Student: The target is a DUF4214 domain-containing protein from Cellulomonas cellasea, and the sequence here may be only one domain of it. The structures and every effect on binding we discuss are outputs of a prediction model, not laboratory measurements.
Target sequence: MIRESYERYLDREVDPGGLETWLAATGAGLQLLDLDAILVSSAEFRAGSDDRAWVTDVYEAVLERVPDAAEVDYWEGVLARGTGHADVARYFLHSPEHLTAVVEGLYVELLRRPADPSGRAHWVAALQAGMRLEALVAALVSSEEYRASSAS
Starting binder sequence: MSEKEKIFEEFKKELEKKAVEKFDEFKSDEDYDEFVAREIEDFLDENGGDELVEALLKLYPYAESKGGIILAVGMEFRPFYAKLKKERAQ

Predicted complex (target, then binder):
């Protein structure tokens, strides 16, 4: 999970010292979604971009789409009024849009099918309520469907 | 519980009531999130300003500012909206 976040957001492998630091933080309660928020708000990810460029980069990296002008205007305004990049990043990583994509990705990876609408809504609500991603993965791999598919 | 914490908890209950009253007006998750953010900002402005923000920054250690508080508290209201949508679908 941590290695995947580094590849996705920083386009590099995590260093051993960074990995040790993140493992300690997640063991102390840091959610993996919040690690991602730290990465996308980091100086390395921002690479000196202005706020409009950064908002666009977050939409593309996190939500995998290009934002429209109204979306960029809104978040630029939020940042201009003093809200920090880390706070905005956390909001994106915990958004229903992102959590929906996370659930869909896990269903495809683990169950080899799209999520059904009720299953998707259930897991998105659980994640919004603070369920850890690791618990969602454990629930899916413990399912009868997963065990049946892995037996083939 | 401090006096500011009690006022804040009462505000959260009132916001839930307003969200129930306005449920049919929300066209999307984004409409709901914007409604919640606006209510939190108004509450912070009306109820002690900087002192309340400073107290809440101690309760929300990842938030860095008033804007961060608004977003952090707003995220706590997403499960409530999910619950309302489920209840109203019945």
């Amino acid at each position: 999970m941590i290695r995947e976040s580094y590849e996705r957001y920083l386009d590099r492998e995590v260093d051993p010292g960074g990995l040790e630091t993140w493992l300690a933080a997640t063991g102390a309660g840091l959610q993996l979604l919040d690690l991602d928020a730290i990465l996308v708000s980091s100086a390395e990810f921002r690479a000196g971009s202005d706020d409009r460029a950064w908002v666009t980069d977050v939409y593309e990296a996190v939500l995998e789409r290009v934002p429209d002008a109204a979306e960029v205007d809104y978040w630029e305004g939020v940042l201009a009024r003093g809200t920090g990049h880390a706070d905005v990043a956390r909001y994106f990583l915990h958004s229903p849009e992102h959590l929906t994509a996370v659930v869909e990705g896990l269903y495809v990876e683990l169950l080899r099918r799209p999520a059904d609408p009720s299953g998707r809504a259930h897991w998105v609500a659980a994640l919004q309520a603070g369920m850890r991603l690791e618990a969602l993965v454990a629930a899916l791999v413990s399912s009868e469907e997963y065990r049946a598919s892995s037996a083939s | 519980m401090s006096e500011k914490e009690k006022i804040f908890e009462e505000f959260k209950k009132e916001l839930e009531k307003k969200a129930v009253e306005k449920f049919d007006e929300f066209k999307s998750d984004e409409d709901y999130d914007e409604f919640v953010a606006r209510e939190i900002e108004d509450f912070l402005d009306e109820n002690g300003g900087d002192e309340l923000v400073e107290a809440l920054l101690k309760l929300y250690p990842y938030a860095e500012s008033k804007g961060g508080i608004i977003l952090a508290v707003g995220m706590e209201f997403r499960p409530f909206y999910a619950k309302l949508k489920k209840e109203r679908a019945q």
The first mutant has glutamine in place of Pro79, in the binder's helix 4. Is there any predicted binding penalty from that substitution?

Tutor: None, and no bonus either: predicted binding is about the same, so the starting design remains the running best. Pro79 packs against the target's Gln128 and Ala129, while Gln79 keeps only Gln128. The contact with Ala129 probably contributes little.

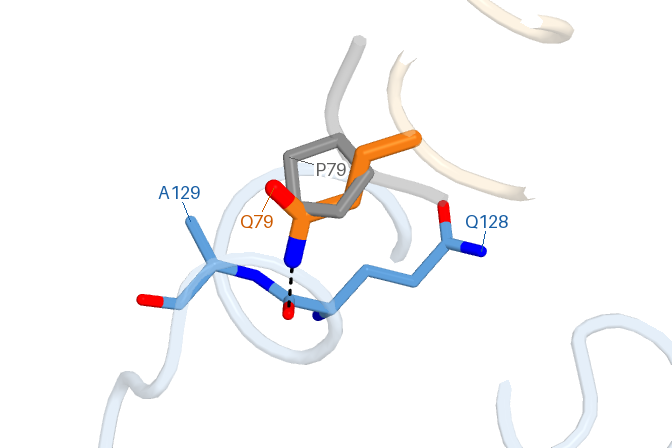
Glutamine in place of Pro79, with the old side chain in gray, the new one in orange and the target's Gln128 and Ala129 in blue. In every panel, a dashed line is a polar contact in that particular model; the description keeps to bonds found in a majority of the models.

Student: Next is glutamine in place of Leu71, also in helix 4. Does it strengthen the predicted binding of the binder to the target?

Tutor: No, predicted binding gets weaker, and the starting design stays the running best. Leu71 packs against the target's Asp87, Val88 and Tyr91. With Gln71, the model no longer places the binder with confidence. A likely reason is that a polar side chain is a poor partner for the nonpolar surface of Val88 and Tyr91.

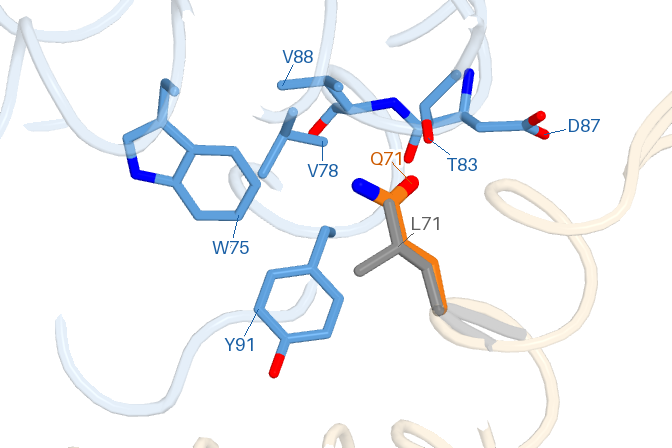
Glutamine in place of Leu71, laid onto the earlier design's pose, with the target's Trp75, Val78, Thr83, Asp87, Val88 and Tyr91.

Student: True or false: alanine in place of Arg78, further along helix 4, strengthens predicted binding to the target.

Tutor: False; predicted binding gets weaker, so Arg78 stays. Arg78 packs against the target's Tyr91, and its side chain hydrogen-bonds to the backbone of the target's His94. The alanine mutant has no reliable predicted interface to compare. Alanine's side chain is short and cannot hydrogen-bond, so it presumably cannot replace either contact.

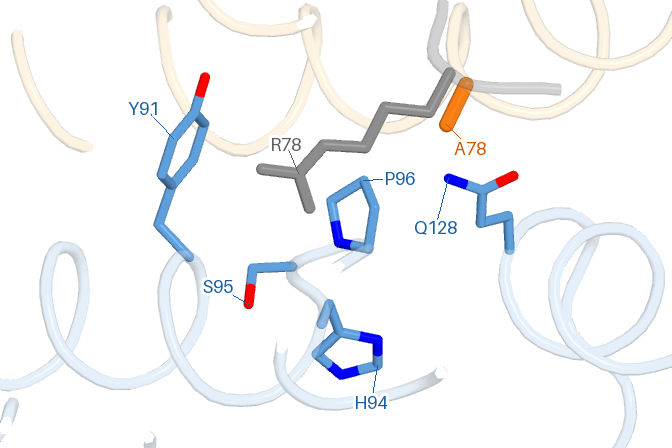
Alanine in place of Arg78, laid onto the earlier design's pose, with the target's Tyr91, His94, Ser95, Pro96 and Gln128.

Student: Now tyrosine in place of Gly68, near the start of helix 4. What is your best estimate: does it strengthen, weaken or preserve predicted binding?

Tutor: It weakens it, by this estimate, and the running best is unchanged. Gly68 makes only slight contact with the target's Thr83 and Asp87, and the tyrosine mutant gets no trustworthy pose. The probable problem is size: a bulky ring replaces a residue with no side chain, close to the target.

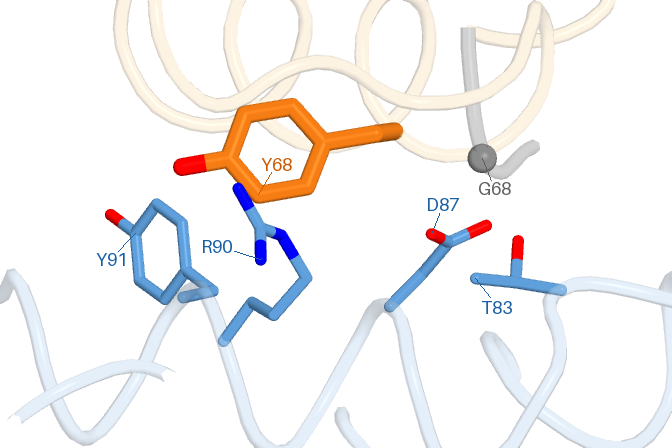
Tyrosine in place of Gly68, with the target's Thr83, Asp87, Arg90 and Tyr91.

Student: What about the neighbouring glycine? Is predicted binding diminished in the mutant with arginine in place of Gly67?

Tutor: Yes, it is diminished, and Gly67 stays. That glycine only grazes the target's Thr83. With Arg67 the model again fails to settle on an interface, so there are no new contacts to read. Crowding by a long side chain is a plausible cause.

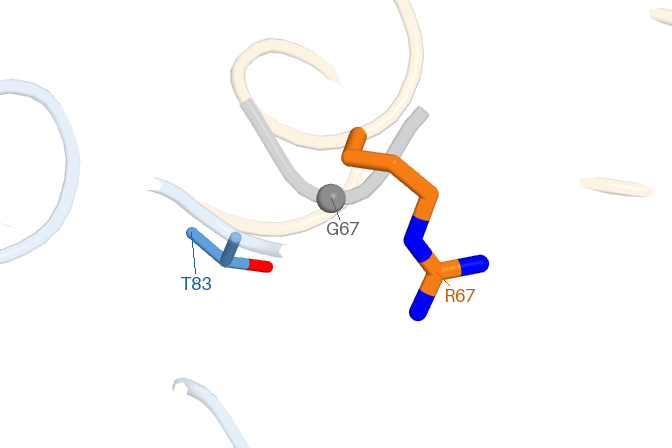
Arginine in place of Gly67, with the target's Thr83.

Student: Back to position 68, this time with lysine in place of Gly68. Any predicted binding penalty from that?

Tutor: Yes, a penalty, so the glycine is kept. Lysine's positive charge might have been expected to suit the target's Asp87, one of the two residues Gly68 lightly touches. Yet the predicted interface is not dependable. Tyrosine and lysine differ in chemistry but are both large, so bulk is the likelier shared fault.

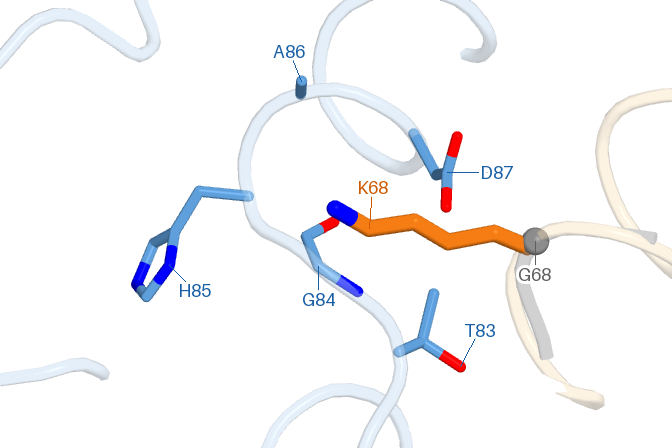
Lysine in place of Gly68, laid onto the earlier design's pose, with the target's Thr83, Gly84, His85, Ala86 and Asp87.

Student: The next mutant has two substitutions in helix 4: serine in place of Ala72 and threonine in place of Arg78. Does the pair strengthen predicted binding?

Tutor: No, predicted binding gets weaker, and neither substitution is carried forward. Ala72 has no steady contact with the target, whereas Arg78 has its packing on Tyr91 and its hydrogen bond to the backbone of His94. The mutant's own contacts are too uncertain to use. Loss of the long arginine may contribute, since alanine there also weakens predicted binding, but the pair cannot be separated.

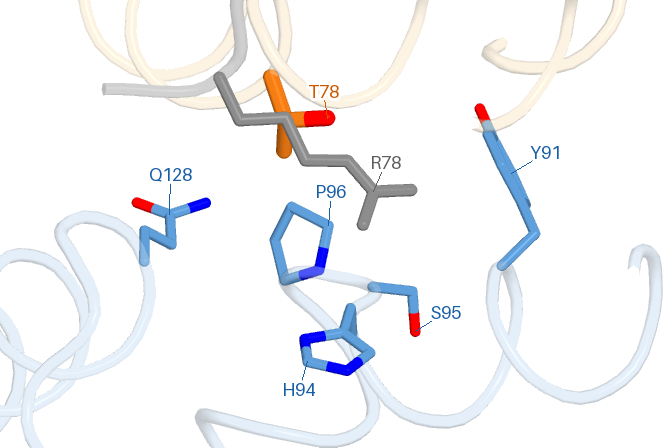
Threonine in place of Arg78, from the mutant that also has serine in place of Ala72, with the target's Tyr91, His94, Ser95, Pro96 and Gln128.

Student: True or false: glutamate in place of Arg78 strengthens predicted binding to the target.

Tutor: False; predicted binding is essentially unchanged, and the running best keeps its arginine. Glu78 hydrogen-bonds to the target's Tyr91 and packs against Pro96, in place of arginine's contacts with Tyr91 and His94. Elsewhere, the binder's Glu30 and Asp33 now pack against the target's Tyr74, and Tyr62 against Arg90. Glutamate is also long and polar, which may be why it can stand in where alanine cannot.

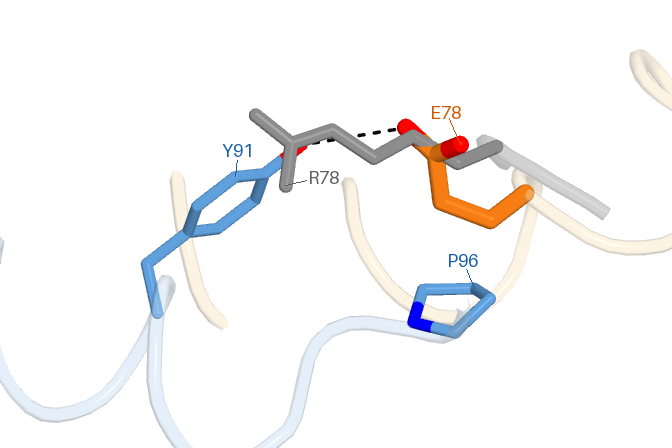
Glutamate in place of Arg78, with the old binder laid onto the new pose and the target's Tyr91 and Pro96 shown.

Student: Another double mutant: glutamine in place of Glu30, in helix 2, and leucine in place of Glu64, in the loop before helix 4. Does it strengthen, weaken or preserve predicted binding, by your best estimate?

Tutor: It strengthens it, by this estimate, and both substitutions enter the running best. Glu30 sits near the target's Glu97, a like charge; Gln30 only skims Asp73. Glu64 sits near the like-charged Asp87. Leu64 keeps the backbone hydrogen bond to Asp87 and packs against Ala86, Asp87 and Arg90.

The pose also shifts: the binder's Asp33 reaches Tyr74, Glu34 and Ala37 reach Arg81, and Arg78 leaves Tyr91. Relief of charge repulsion is a reasonable explanation, but the two substitutions' shares are unknown.

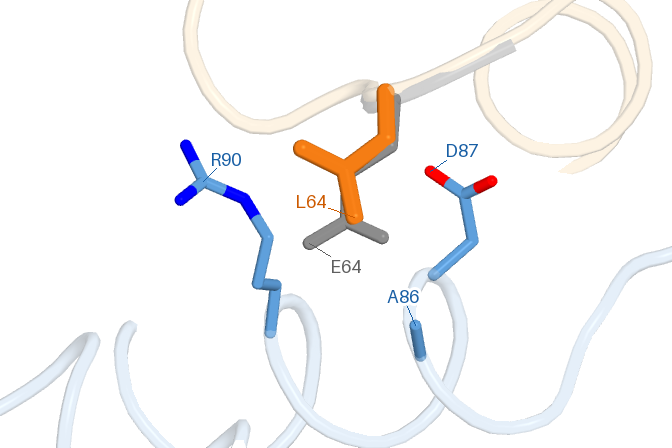
Leucine in place of Glu64, from the mutant that also has glutamine in place of Glu30, with the old binder laid onto the new pose and the target's Ala86, Asp87 and Arg90 shown.

Student: From that design, take tryptophan in place of Tyr62, in the same loop. Is predicted binding diminished?

Tutor: No; it is enhanced, by a large margin, and Trp62 joins the running best. Tyr62 packs against the target's His94, and its side chain hydrogen-bonds to the backbone of Gln128. Trp62 gives up that bond but packs against Arg90, Tyr91 and His94. Both residues make a backbone hydrogen bond to Arg90.

With a shift in pose, the binder's Gln30 and Glu34 now pack against Tyr74, and Ser65 gains a backbone hydrogen bond to Asp87. Contacts from Glu34 and Ala37 to Arg81, and from Gly67 to Thr83, are lost. The larger aromatic surface is the likely advantage.

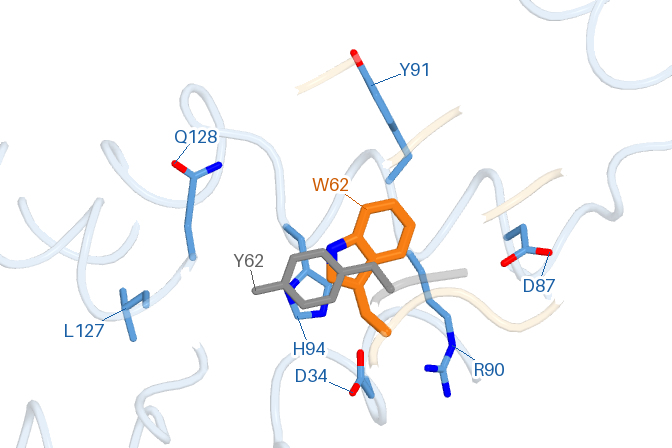
Tryptophan in place of Tyr62, with the target's Asp34, Asp87, Arg90, Tyr91, His94, Leu127 and Gln128.

Student: Now aspartate in place of Trp62, together with alanine in place of Lys86, near the end of helix 4. Any predicted binding penalty from the pair?

Tutor: Yes, a large penalty, so Trp62 and Lys86 both stay. Asp62 keeps the backbone hydrogen bond to the target's Arg90 but packs only against His94. Position 86 has no steady target contact before or after. The binder's Gln30 and Glu34 also lose Tyr74, and Ser65 loses its backbone bond to Asp87; a few contacts gained elsewhere do not compensate. Losing tryptophan's broad aromatic surface is the likelier cause, though the two were not tested apart.

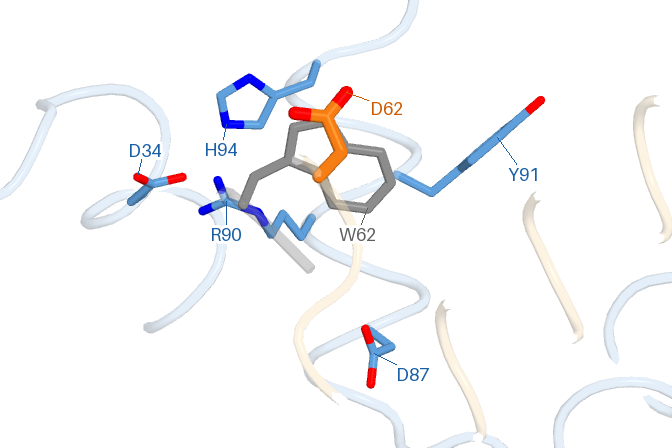
Aspartate in place of Trp62, from the mutant that also has alanine in place of Lys86, with the target's Asp34, Asp87, Arg90, Tyr91 and His94.

Student: Returning to helix 2, does leucine in place of Gln30 strengthen predicted binding?

Tutor: Yes, it strengthens predicted binding, and Leu30 is carried forward. Gln30 packs against the target's Ala70 and Tyr74; Leu30 keeps both and adds Glu71, while the binder's Glu34 lets go of Tyr74. A nonpolar side chain probably suits Ala70 and the ring of Tyr74 better than a polar one.

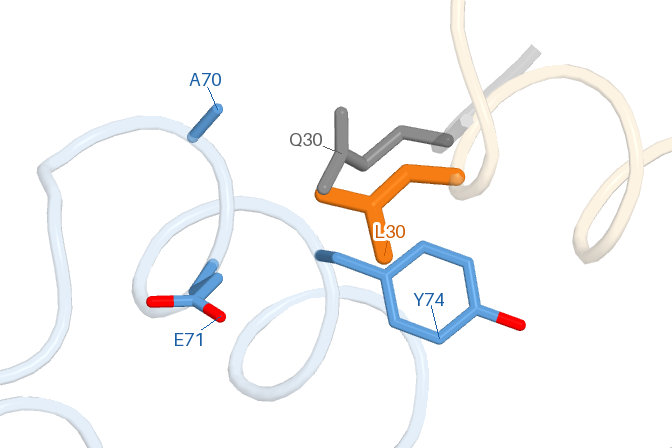
Leucine in place of Gln30, with the target's Ala70, Glu71 and Tyr74.

Student: True or false: methionine in place of Leu64 strengthens predicted binding to the target.

Tutor: False; predicted binding gets weaker, and Leu64 is retained. Met64 keeps the backbone hydrogen bond to the target's Asp87 and still packs against Asp87 and Arg90, but loses Ala86. Both side chains are nonpolar, so the difference may lie in shape, with leucine filling this spot better.

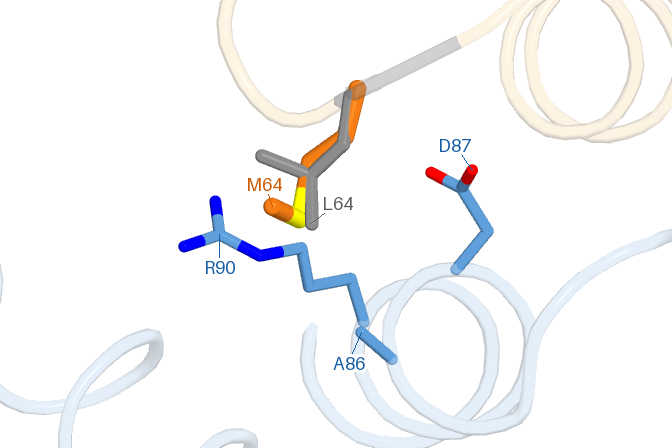
Methionine in place of Leu64, with the target's Ala86, Asp87 and Arg90.

Student: Consider isoleucine in place of Leu71. Strengthens, weakens or preserves predicted binding?

Tutor: It weakens it, by this estimate, and by a lot; Leu71 stays. Locally that looks odd. Leu71 packs against the target's Trp75, Val88 and Tyr91, and Ile71 keeps those while adding Val78, Thr83 and Asp87. But the pose shifts, and the binder's Leu30 loses Ala70, Glu71 and Tyr74. New contacts from Pro61, Met75 and Arg78 evidently don't make up for it. The loss at Leu30 is a likely part of the cost.

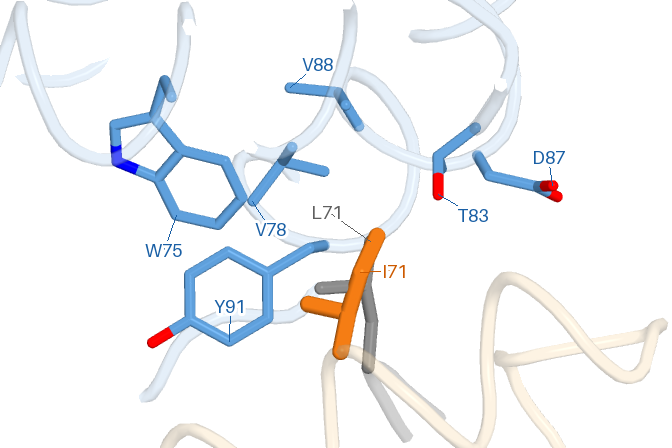
Isoleucine in place of Leu71, with the target's Trp75, Val78, Thr83, Asp87, Val88 and Tyr91.

Student: Is predicted binding diminished in the mutant with glutamate in place of Ser65, in the loop?

Tutor: Yes, greatly diminished, so the serine is kept. Ser65 hydrogen-bonds to the target's Asp87 through both its backbone and its side chain. The glutamate mutant has no pose clear enough to show what replaces those bonds. Repulsion between Glu65 and the like-charged Asp87 is the probable reason.

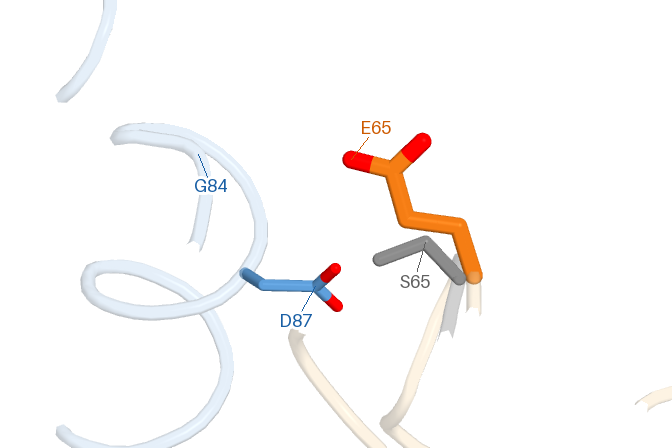
Glutamate in place of Ser65, with the target's Gly84 and Asp87.

Student: And isoleucine in place of Asp33, in helix 2: any predicted binding penalty?

Tutor: Yes, a large one, and Asp33 remains. It packs against the target's Tyr74, while the isoleucine mutant yields no reliable interface. The contacts don't explain this, since a nonpolar side chain beside a tyrosine ring would seem acceptable.

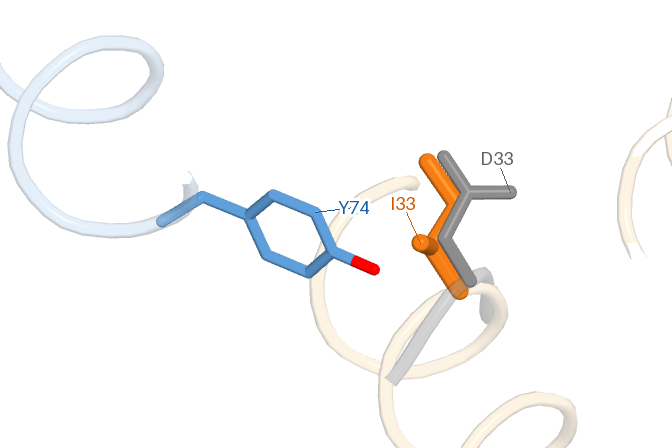
Isoleucine in place of Asp33, laid onto the earlier design's pose, with the target's Tyr74.

Student: Another pair: valine in place of Leu30 and isoleucine in place of Leu71. Does it strengthen predicted binding?

Tutor: No, predicted binding gets much weaker, and both leucines stay. Val30 loses the target's Ala70, Glu71 and Tyr74, coming only slightly near Asp73. Ile71 makes the same wider set of contacts as before. The pose shifts again, and the binder's Leu64 loses Ala86 and Asp87, including its backbone hydrogen bond. Isoleucine at 71 is already costly alone, so valine's share is unclear.

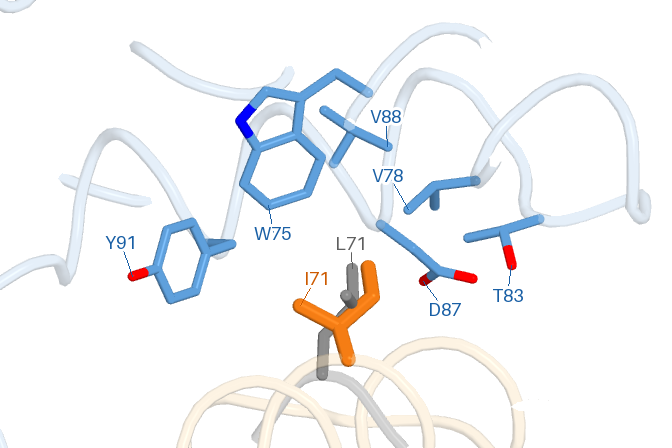
Isoleucine in place of Leu71, from the mutant that also has valine in place of Leu30, with the target's Trp75, Val78, Thr83, Asp87, Val88 and Tyr91.

Student: True or false: arginine in place of Leu30 strengthens predicted binding to the target.

Tutor: False; predicted binding gets far weaker, and Leu30 is kept. Arg30 still packs against the target's Tyr74 but loses Ala70 and Glu71, though the binder's Glu34 regains Tyr74. Its charge is opposite to that of Glu71, yet no contact with Glu71 appears. A charged side chain is probably a poor match for this largely nonpolar patch.

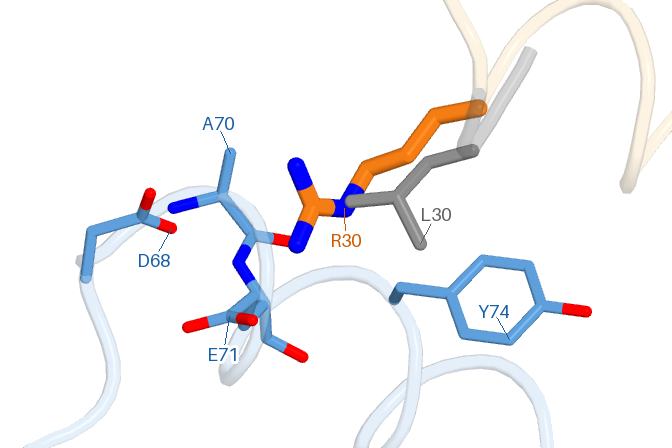
Arginine in place of Leu30, with the target's Asp68, Ala70, Glu71 and Tyr74.

Student: So which design is best overall?

Tutor: The running best at this point, with Leu30, Trp62 and Leu64 in place of the starting Glu30, Tyr62 and Glu64. Its predicted binding is far stronger than the starting design's, and its interface is modelled with confidence.
Final binder sequence: MSEKEKIFEEFKKELEKKAVEKFDEFKSDLDYDEFVAREIEDFLDENGGDELVEALLKLYPWALSKGGIILAVGMEFRPFYAKLKKERAQ

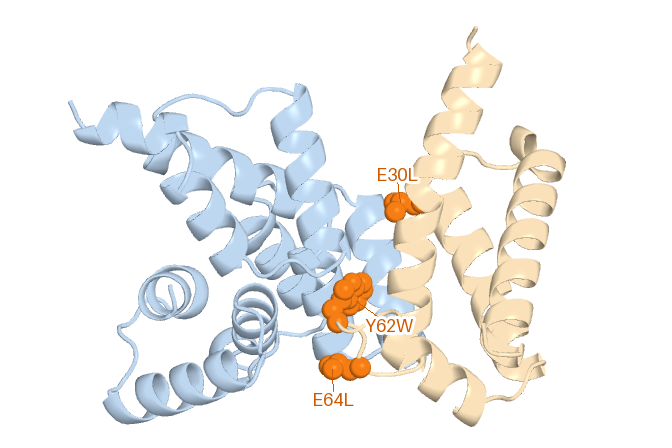
The whole final complex, with the target in pale blue, the binder in pale orange and the side chains that differ from the start as orange spheres.

Student: What does this target want from a binder?

Tutor: The predictions favor a nonpolar, well-fitted contact surface with a few polar anchors. At position 30, leucine suits the target's Ala70, Glu71 and Tyr74; glutamine is weaker and arginine much weaker. At 62, a broad aromatic is favored against Arg90, Tyr91 and His94, with tryptophan well ahead of tyrosine. At 64, leucine beats methionine beside Ala86, Asp87 and Arg90, though its gain over glutamate came alongside a change at 30. At 71, leucine is preferred to both glutamine and isoleucine, so being nonpolar is not enough; shape seems to matter too.

Near the target's Asp87, keep Ser65 and avoid adding negative charge. Keep Gly67 and Gly68 small, since every larger side chain tried there weakens predicted binding. Keep Asp33 as well, although the reason is unclear. Position 78 seems to want a long polar side chain: arginine and glutamate are about equal, and alanine is worse. Position 79 tolerates proline or glutamine. Those comparisons at 78 and 79 were made only in the starting design, so they may not hold in the final one. Met75, which packs against Tyr91, His94, Ser95 and Pro96, was never varied, so its best side chain remains open.